# Varying a helical minibinder against a hemerythrin-like protein

The target is a hemerythrin-like domain-containing protein from Archangiaceae, possibly a single domain of it.

Target sequence: MGPFEMLSGKQRELLACFEALAPGEDGLPPPGRVEEMLEELWLHVRLTERHLQPLVVRVEGQARALQEAEVLLAMHELMAELEWFPRGSLEWQVRLMALEDAALAHVRSLELQLFPRFAEALDAREQSDLVRGVAATREELWMEMRRSQSVFRALDQTDSCLI

Starting design, an 87-residue minibinder: NPFEGLTDDEKRRRARRALRLQAAAIEQLEVYLEMYRATGPEDVARLARKVHDAAERFSKKSPAEEVKRRQRRIDELMRQIDEAVAA

Predicted structure:
């Protein structure tokens, strides 16, 4: 399986996370589903930054790569902003919708405009290296996400509990 | 105290969001610093400033010490980029 077929499959899984945000009993997406989506999207954006942005430079040039980086930053900002507003507020719902729209547009741009160019530019060895690199980076980032939670919880439990 | 009234869960969620953005910001600013030293176009410096300012904005929403420490590193990276621009 080539790297871009693999990545397209992972992007289908990411988009399914957005579809799973169907309203629950309170008319809003369940908090667990939203958190799952945010984790998967963050992993996707970080993988894109580490592994695909260099390819954008190579096949489309630095100016296009900076445009894509700005799209990725906007998604980072929207993901962080969801914590600023009460769940279900207008501001929260608008930002969740904007995040979904940005993610869909980004995924479509990758698959329709960039993956074909990447596939032409990379030889078989480079594509094999990309498959392994993406898998390794995903595992690293997932473990980092889990460790970050553990360290933060330990600090809270030690000092905050005594105050 | 702007953080009075936040539950422990709210503090954790704010820290988690800030830390995730800060992790991305550190890596991107390191890339931009290297790009700028090689061929520093004005658009790279502008995007670097936007990345730094976003991380700073979210760091101010969290009292966590790890967020403060990462923000100090981000501030230093931006200072180095500003110095590269001035040269």
């Amino acid at each position: 399986m080539g790297p871009f077929e693999m990545l397209s499959g992972k992007q289908r899984e990411l988009l399914a996370c957005f579809e799973a945000l169907a309203p629950g009993e309170d008319g809003l997406p369940p908090p667990g589903r939203v958190e799952e989506m945010l984790e998967e999207l963050w992993l996707h954006v970080r993988l894109t930054e580490r592994h695909l942005q260099p390819l954008v430079v190579r096949v489309e040039g630095q100016a296009r790569a900076l445009q894509e980086a700005e799209v990725l930053l906007a998604m980072h900002e929207l993901m962080a902003e969801l914590e600023w507003f009460p769940r279900g507020s207008l501001e929260w719902q608008v930002r969740l919708m904007a995040l979904e729209d940005a993610a869909l547009a980004h995924v479509r741009s990758l698959e329709l405009q960039l993956f074909p160019r990447f596939a032409e530019a990379l030889d078989a060895r480079e594509q094999s290296d990309l498959v392994r690199g993406v898998a390794a980076t995903r595992e690293e980032l997932w473990m980092e996400m889990r460790r970050s939670q553990s360290v933060f919880r330990a600090l809270d439990q030690t000092d905050s509990c005594l105050i | 105290n702007p953080f009075e009234g936040l539950t422990d869960d709210e503090k954790r969620r704010r820290a988690r969001r800030a830390l995730r953005l800060q992790a991305a910001a550190i890596e991107q600013l390191e890339v931009y610093l290297e790009m700028y030293r090689a061929t520093g176009p004005e658009d790279v410096a502008r995007l670097a400033r936007k990345v730094h300012d976003a991380a700073e904005r979210f760091s101010k929403k969290s009292p966590a010490e790890e967020v403060k420490r990462r923000q100090r590193r981000i501030d230093e990276l931006m200072r180095q980029i500003d110095e590269a621009v001035a040269a």

The binder rests its first two helices against a mostly helical, largely acidic surface. On helix 1, arginines pair with target carboxylates, while E27 meets the target's R46 and R50. Helix 2 runs from the target's L66 to its W84, mixing hydrophobic contacts with salt bridges.

Every structure and outcome here is predicted by computer, and none is measured. Each trial alters the best design so far, called the parent sequence.

## Trial 1: F58K

The binder's F58, on helix 2, lies against the target's E77, A80, E81 and W84. Engineered into the parent sequence, F58K is predicted to loosen binding greatly. The variant cannot be placed reliably on the target. Despite the nearby acids, lysine seems a poor substitute for a broad, nonpolar ring.

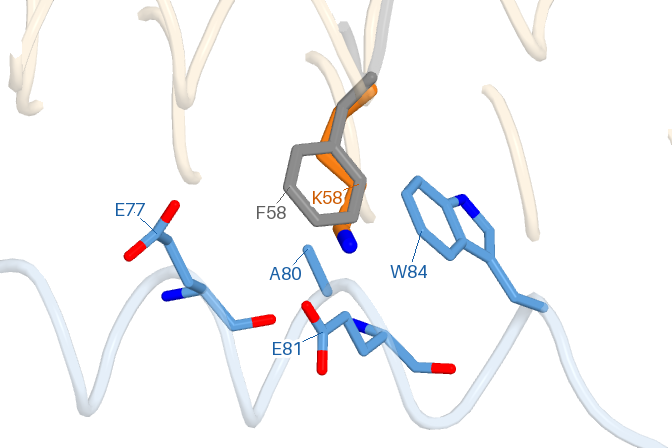
F58K overlaid on the earlier design's pose, with the old side chain gray, the new one orange and target residues E77, A80, E81 and W84 blue. Each close-up shows one of several predicted models, with close polar atoms joined by dashes; a bond that most other predictions lack is treated as absent in the text.

## Trial 2: E27R

On binder helix 1, E27 forms salt bridges with the target's R46 and R50. The E27R variant's modelled binding falls far short of the parent sequence's. No dependable binding arrangement emerges, probably because reversing the charge turns attraction into repulsion.

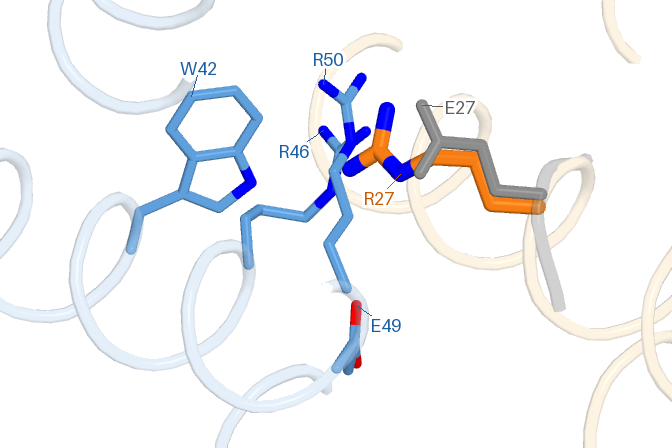
E27R overlaid on the earlier design's pose, with target residues W42, R46, E49 and R50.

## Trial 3: K61R

The binder's K61, on helix 2, leans on the target's W84. For K61R, predicted affinity stays about level. Arginine keeps that contact, and binder R16 gains a salt bridge to target E83. Either long, positive side chain appears to suit the tryptophan ring, and the parent sequence keeps its lysine.

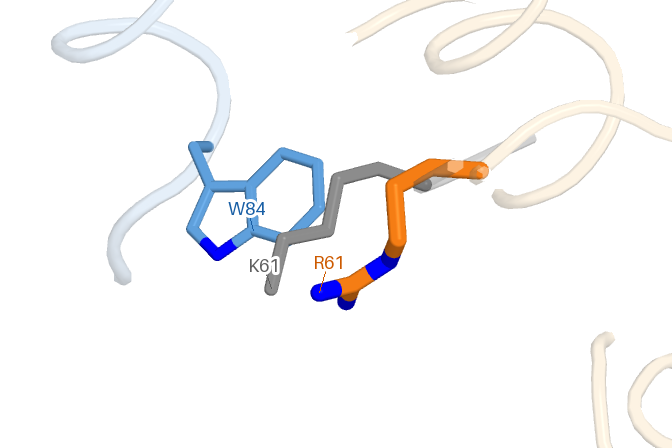
K61R beside target residue W84.

## Trial 4: E65P

E65 sits on binder helix 3 and makes no lasting contact with the target. The E65P variant is expected to bind more tightly than the parent sequence, and the change is carried forward. Proline makes no lasting contact either, so the interface does not explain the gain. Its rigid backbone may help set the binder's fold.

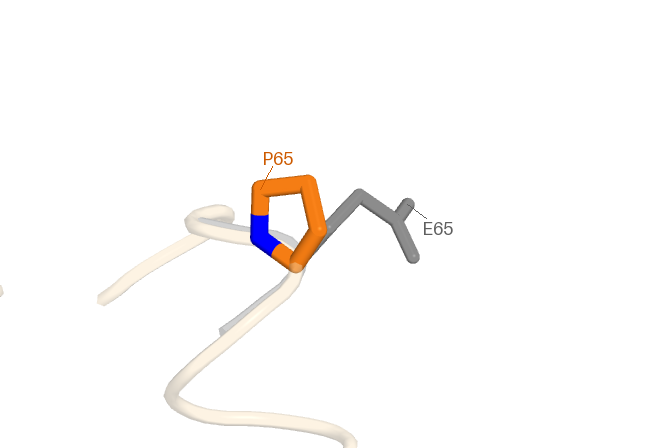
E65P, with no target residue near enough to show.

## Trial 5: R57I

The binder's R57, on helix 2, pairs with the target's E77 and E81 and touches its W84. In silico, R57I should lower affinity sharply. The model finds no convincing placement for this variant. Short, branched isoleucine cannot form salt bridges, which likely leaves those acids short of a partner.

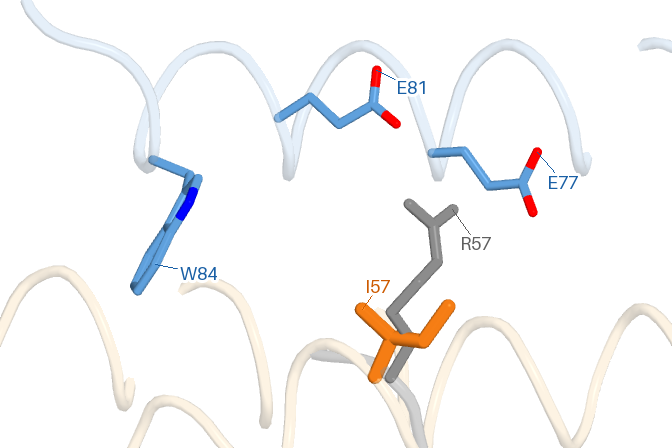
R57I with target residues E77, E81 and W84.

## Trial 6: R14N and A38Q

Both positions are on binder helix 1, where R14 grazes the target's E83 and A38 has no regular partner. Together, R14N and A38Q are predicted to weaken binding severely, leaving the complex uncertain. Such sparse contacts do not explain the drop, and neither change can be blamed alone.

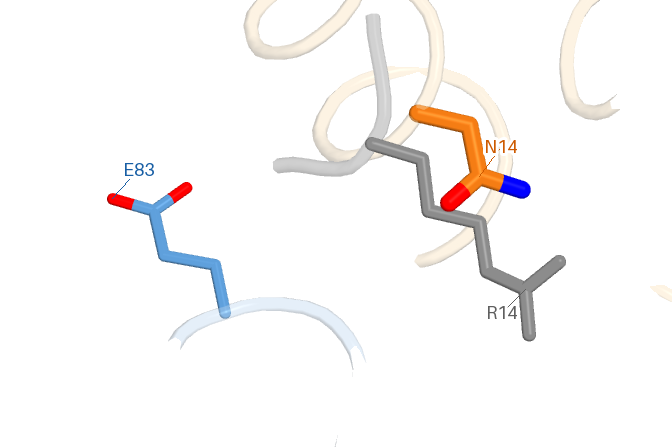
R14N near target residue E83.

## Trial 7: D43N

The binder's D43, on helix 2, only brushes the target's L66. In computed binding, D43N underperforms the parent sequence. Asparagine makes the same faint contact, while binder P41 gains contact with target Q62 and binder R20 loses its bridge to target E35. The cause is unclear, though aspartate often stabilizes the start of a helix.

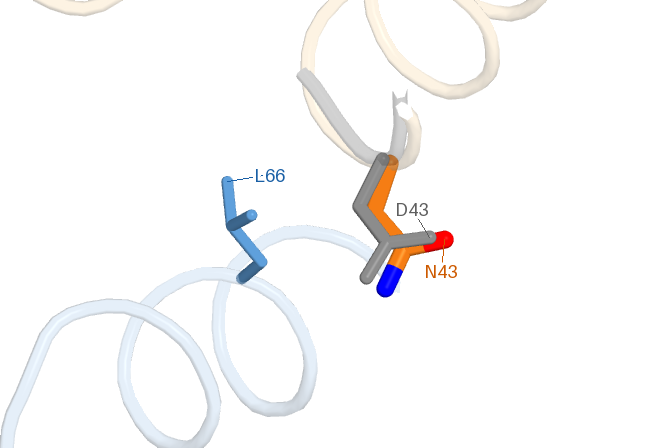
D43N near target residue L66.

## Trial 8: Q28Y

Q28, on binder helix 1, rests against the target's E49. The Q28Y variant is expected to bind less tightly than the parent sequence. Tyrosine adds a hydrogen bond to E49, but binder R20 loses its salt bridge to target E35 and its backbone hydrogen bond with target W42. The bulky ring may shift how the helix sits.

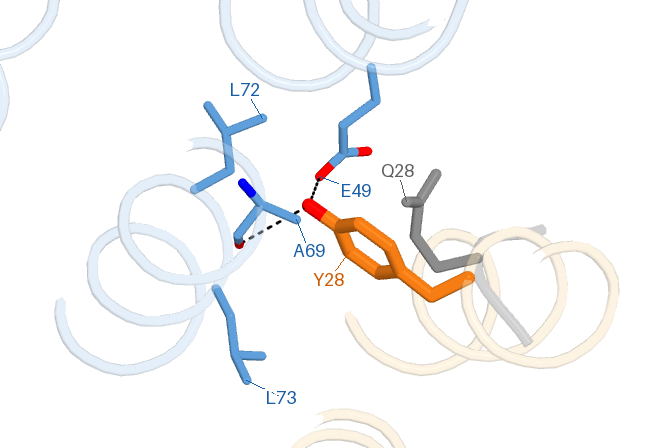
Q28Y with target residues E49, A69, L72 and L73.

## Trial 9: E27T and K61I

The binder's E27 pairs with target R46 and R50, and its K61 touches target W84. In silico, E27T with K61I should cut affinity steeply. No trustworthy complex results. Losing the acid is a plausible cause, given E27R, but this trial cannot separate the two changes.

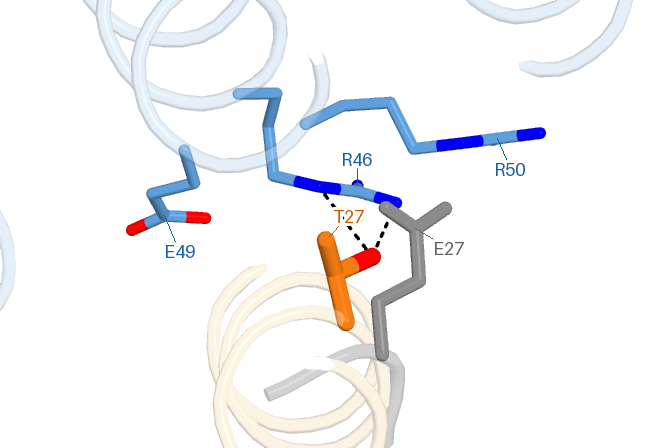
E27T with target residues R46, E49 and R50.

## Trial 10: E27D

This change shortens the binder acid facing target R46 and R50 by one carbon. Built into the parent sequence, E27D is predicted to loosen binding. Both salt bridges survive, so charge alone seems insufficient. Glutamate's longer reach may give better geometry, and it generally favors helices more than aspartate does.

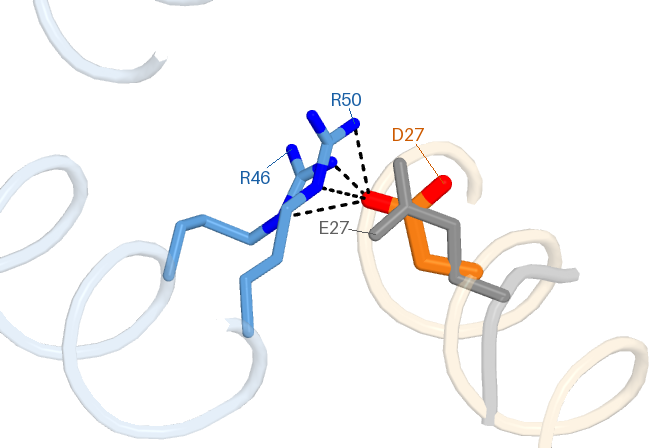
E27D with target residues R46 and R50.

## Trial 11: R57N

Here a small, neutral amide replaces the binder arginine that contacts target E77, E81 and W84. The R57N variant's modelled binding trails the parent sequence's. Asparagine holds no contact with the target, and binder R13 and R17 lose salt bridges too. The penalty is milder than with isoleucine, but both results suggest a need for length and positive charge.

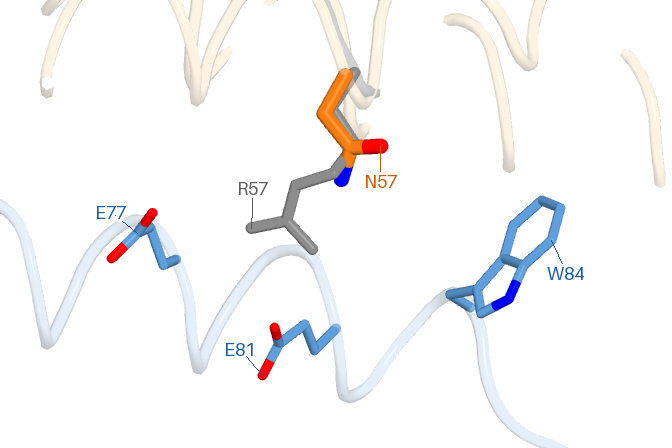
R57N with target residues E77, E81 and W84.

## Trial 12: R17G

The binder's R17, on helix 1, bridges to the target's E35 and presses against its L38, A80 and E83. For R17G, predicted affinity rises greatly, and the change joins the parent sequence.

Glycine hardly reaches A80 and E83, but its neighbors rearrange. Binder R13 trades its salt bridge with target E83 for a hydrogen bond to that residue's backbone, and binder R16 gains a bridge to E83. Binder R14 replaces R57 against target W84, while binder R20 releases target E35. Perhaps the large arginine crowds this spot, and removing it lets the helix settle.

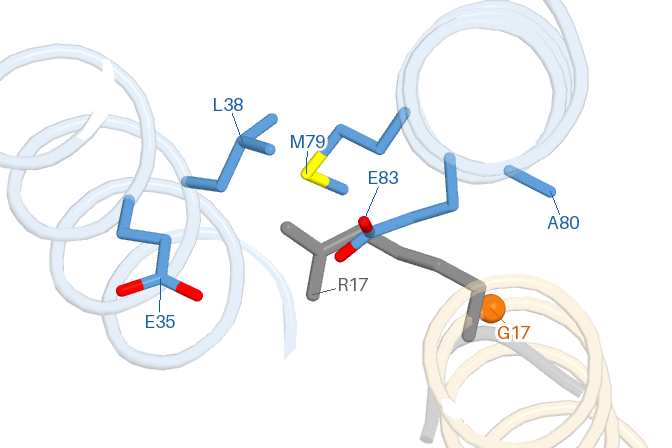
R17G with target residues E35, L38, M79, A80 and E83.

## Trial 13: Q28R

The binder's Q28 still lies against target E49. The Q28R variant is expected to bind about as well as the parent sequence, and is not kept. Arginine retains the contact without forming a salt bridge. Flexible side chains may fit here more easily than tyrosine's rigid ring.

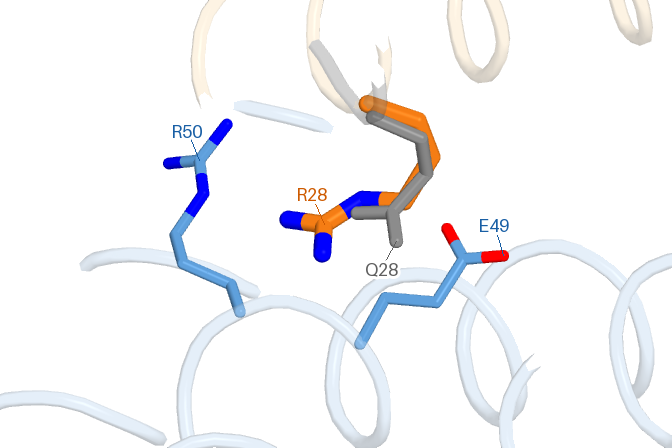
Q28R with target residues E49 and R50.

## Trial 14: L47K

L47, on binder helix 2, nestles against the target's L66 and E70. In silico, L47K should lower affinity. Lysine still touches L66, now joined by binder Y32, and forms a salt bridge with E70. That bridge probably fails to repay the cost of putting a charge where leucine fits snugly.

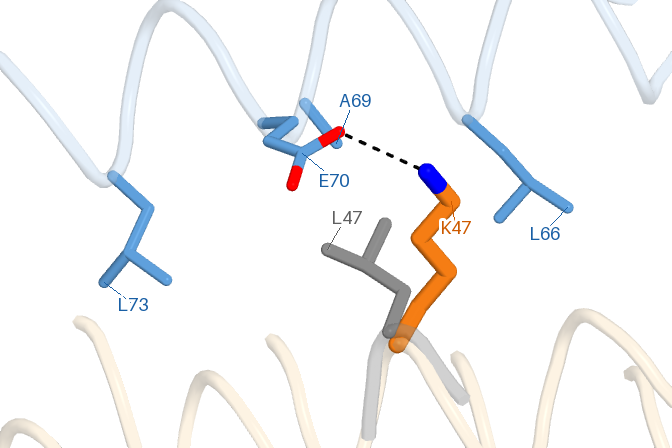
L47K with target residues L66, A69, E70 and L73.

## Trial 15: L21H

The binder's L21, on helix 1, contacts the target's H76 and E77. Introduced into the parent sequence, L21H is predicted to weaken binding. Histidine touches the same residues, so the contacts give no explanation. Its flatter, more polar side chain may be harder to bury.

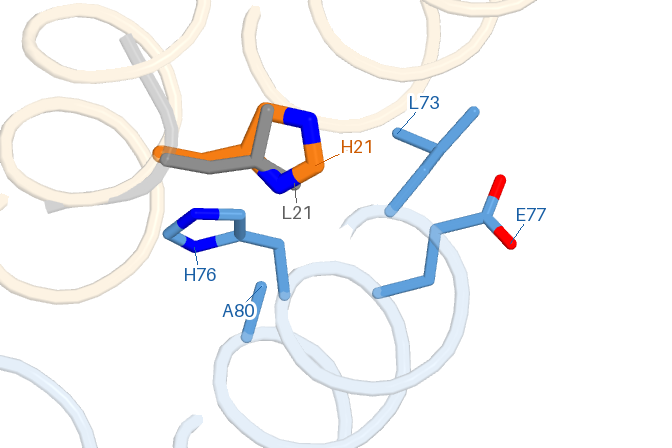
L21H with target residues L73, H76, E77 and A80.

## Trial 16: P41D and K61R

P41, in the loop between binder helices 1 and 2, skims the target's Q62, while binder K61 rests on target W84. With P41D and K61R, computed binding outperforms that of the parent sequence, and both changes are kept.

Aspartate hydrogen-bonds to Q62, arginine stays on W84, and binder R16 gains contact with target F152. Since K61R alone is neutral in an earlier background, the new hydrogen bond may be responsible, but P41D is never tested by itself.

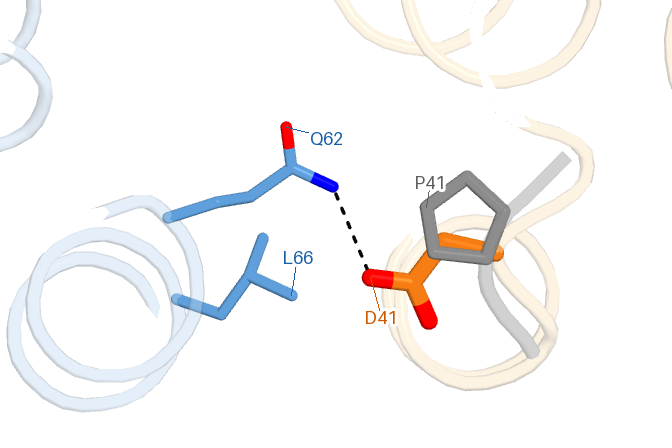
P41D with target residues Q62 and L66.

## Trial 17: R16N

The binder's R16, on helix 1, now bridges to the target's E35 and E83 and touches its F152. For R16N, predicted affinity stays roughly level, and the change is not adopted. Asparagine keeps none of these contacts, suggesting that they add little overall, perhaps because water competes for the charges.

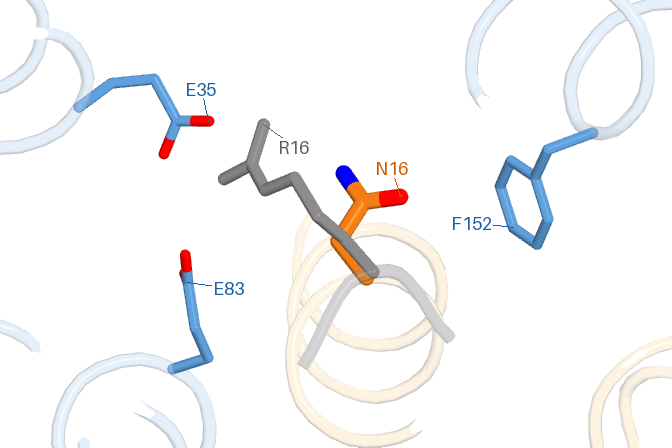
R16N with target residues E35, E83 and F152.

## The resulting design: R17G, P41D, K61R and E65P

The best design overall comes from trial 16. Its complex is modelled with confidence, and its predicted binding is far better than the starting design's.

Final sequence: NPFEGLTDDEKRRRARGALRLQAAAIEQLEVYLEMYRATGDEDVARLARKVHDAAERFSKRSPAPEVKRRQRRIDELMRQIDEAVAA

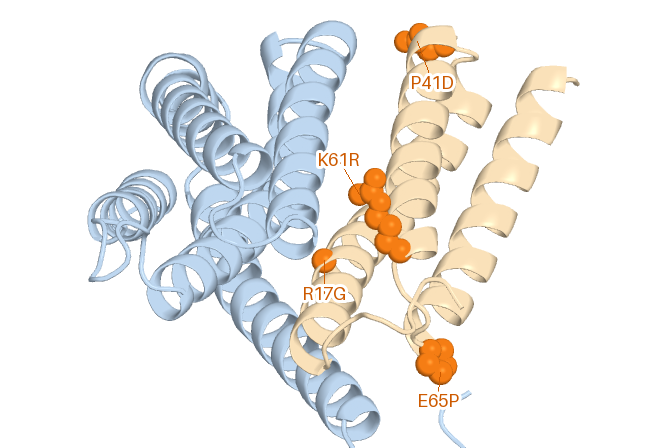
The final complex, with the target pale blue, the binder pale orange and the side chains that differ from the start as orange spheres.

## What this target wants from a binder

The predictions favor glutamate at binder position 27, facing target R46 and R50, and a long, positive arginine at 57, near target E77 and E81. They also favor nonpolar packing, with phenylalanine at 58 against target A80 and E81, leucine at 47 against target L66, and leucine at 21 against target H76.

Glycine is strongly preferred to arginine at binder position 17, and proline to glutamate at 65. Aspartate at 41 is favored in combination with arginine at 61. There is some freedom elsewhere in the binder: 16 accepts arginine or asparagine, 28 glutamine or arginine, and 61 lysine or arginine.

The predictions argue against reversing or shortening the binder's acid at 27, neutralizing 43 or 57, placing tyrosine at 28, combining N14 with Q38, or making 21, 47 or 58 polar. An added hydrogen bond or salt bridge appears to help only when the side chain also fits its surroundings.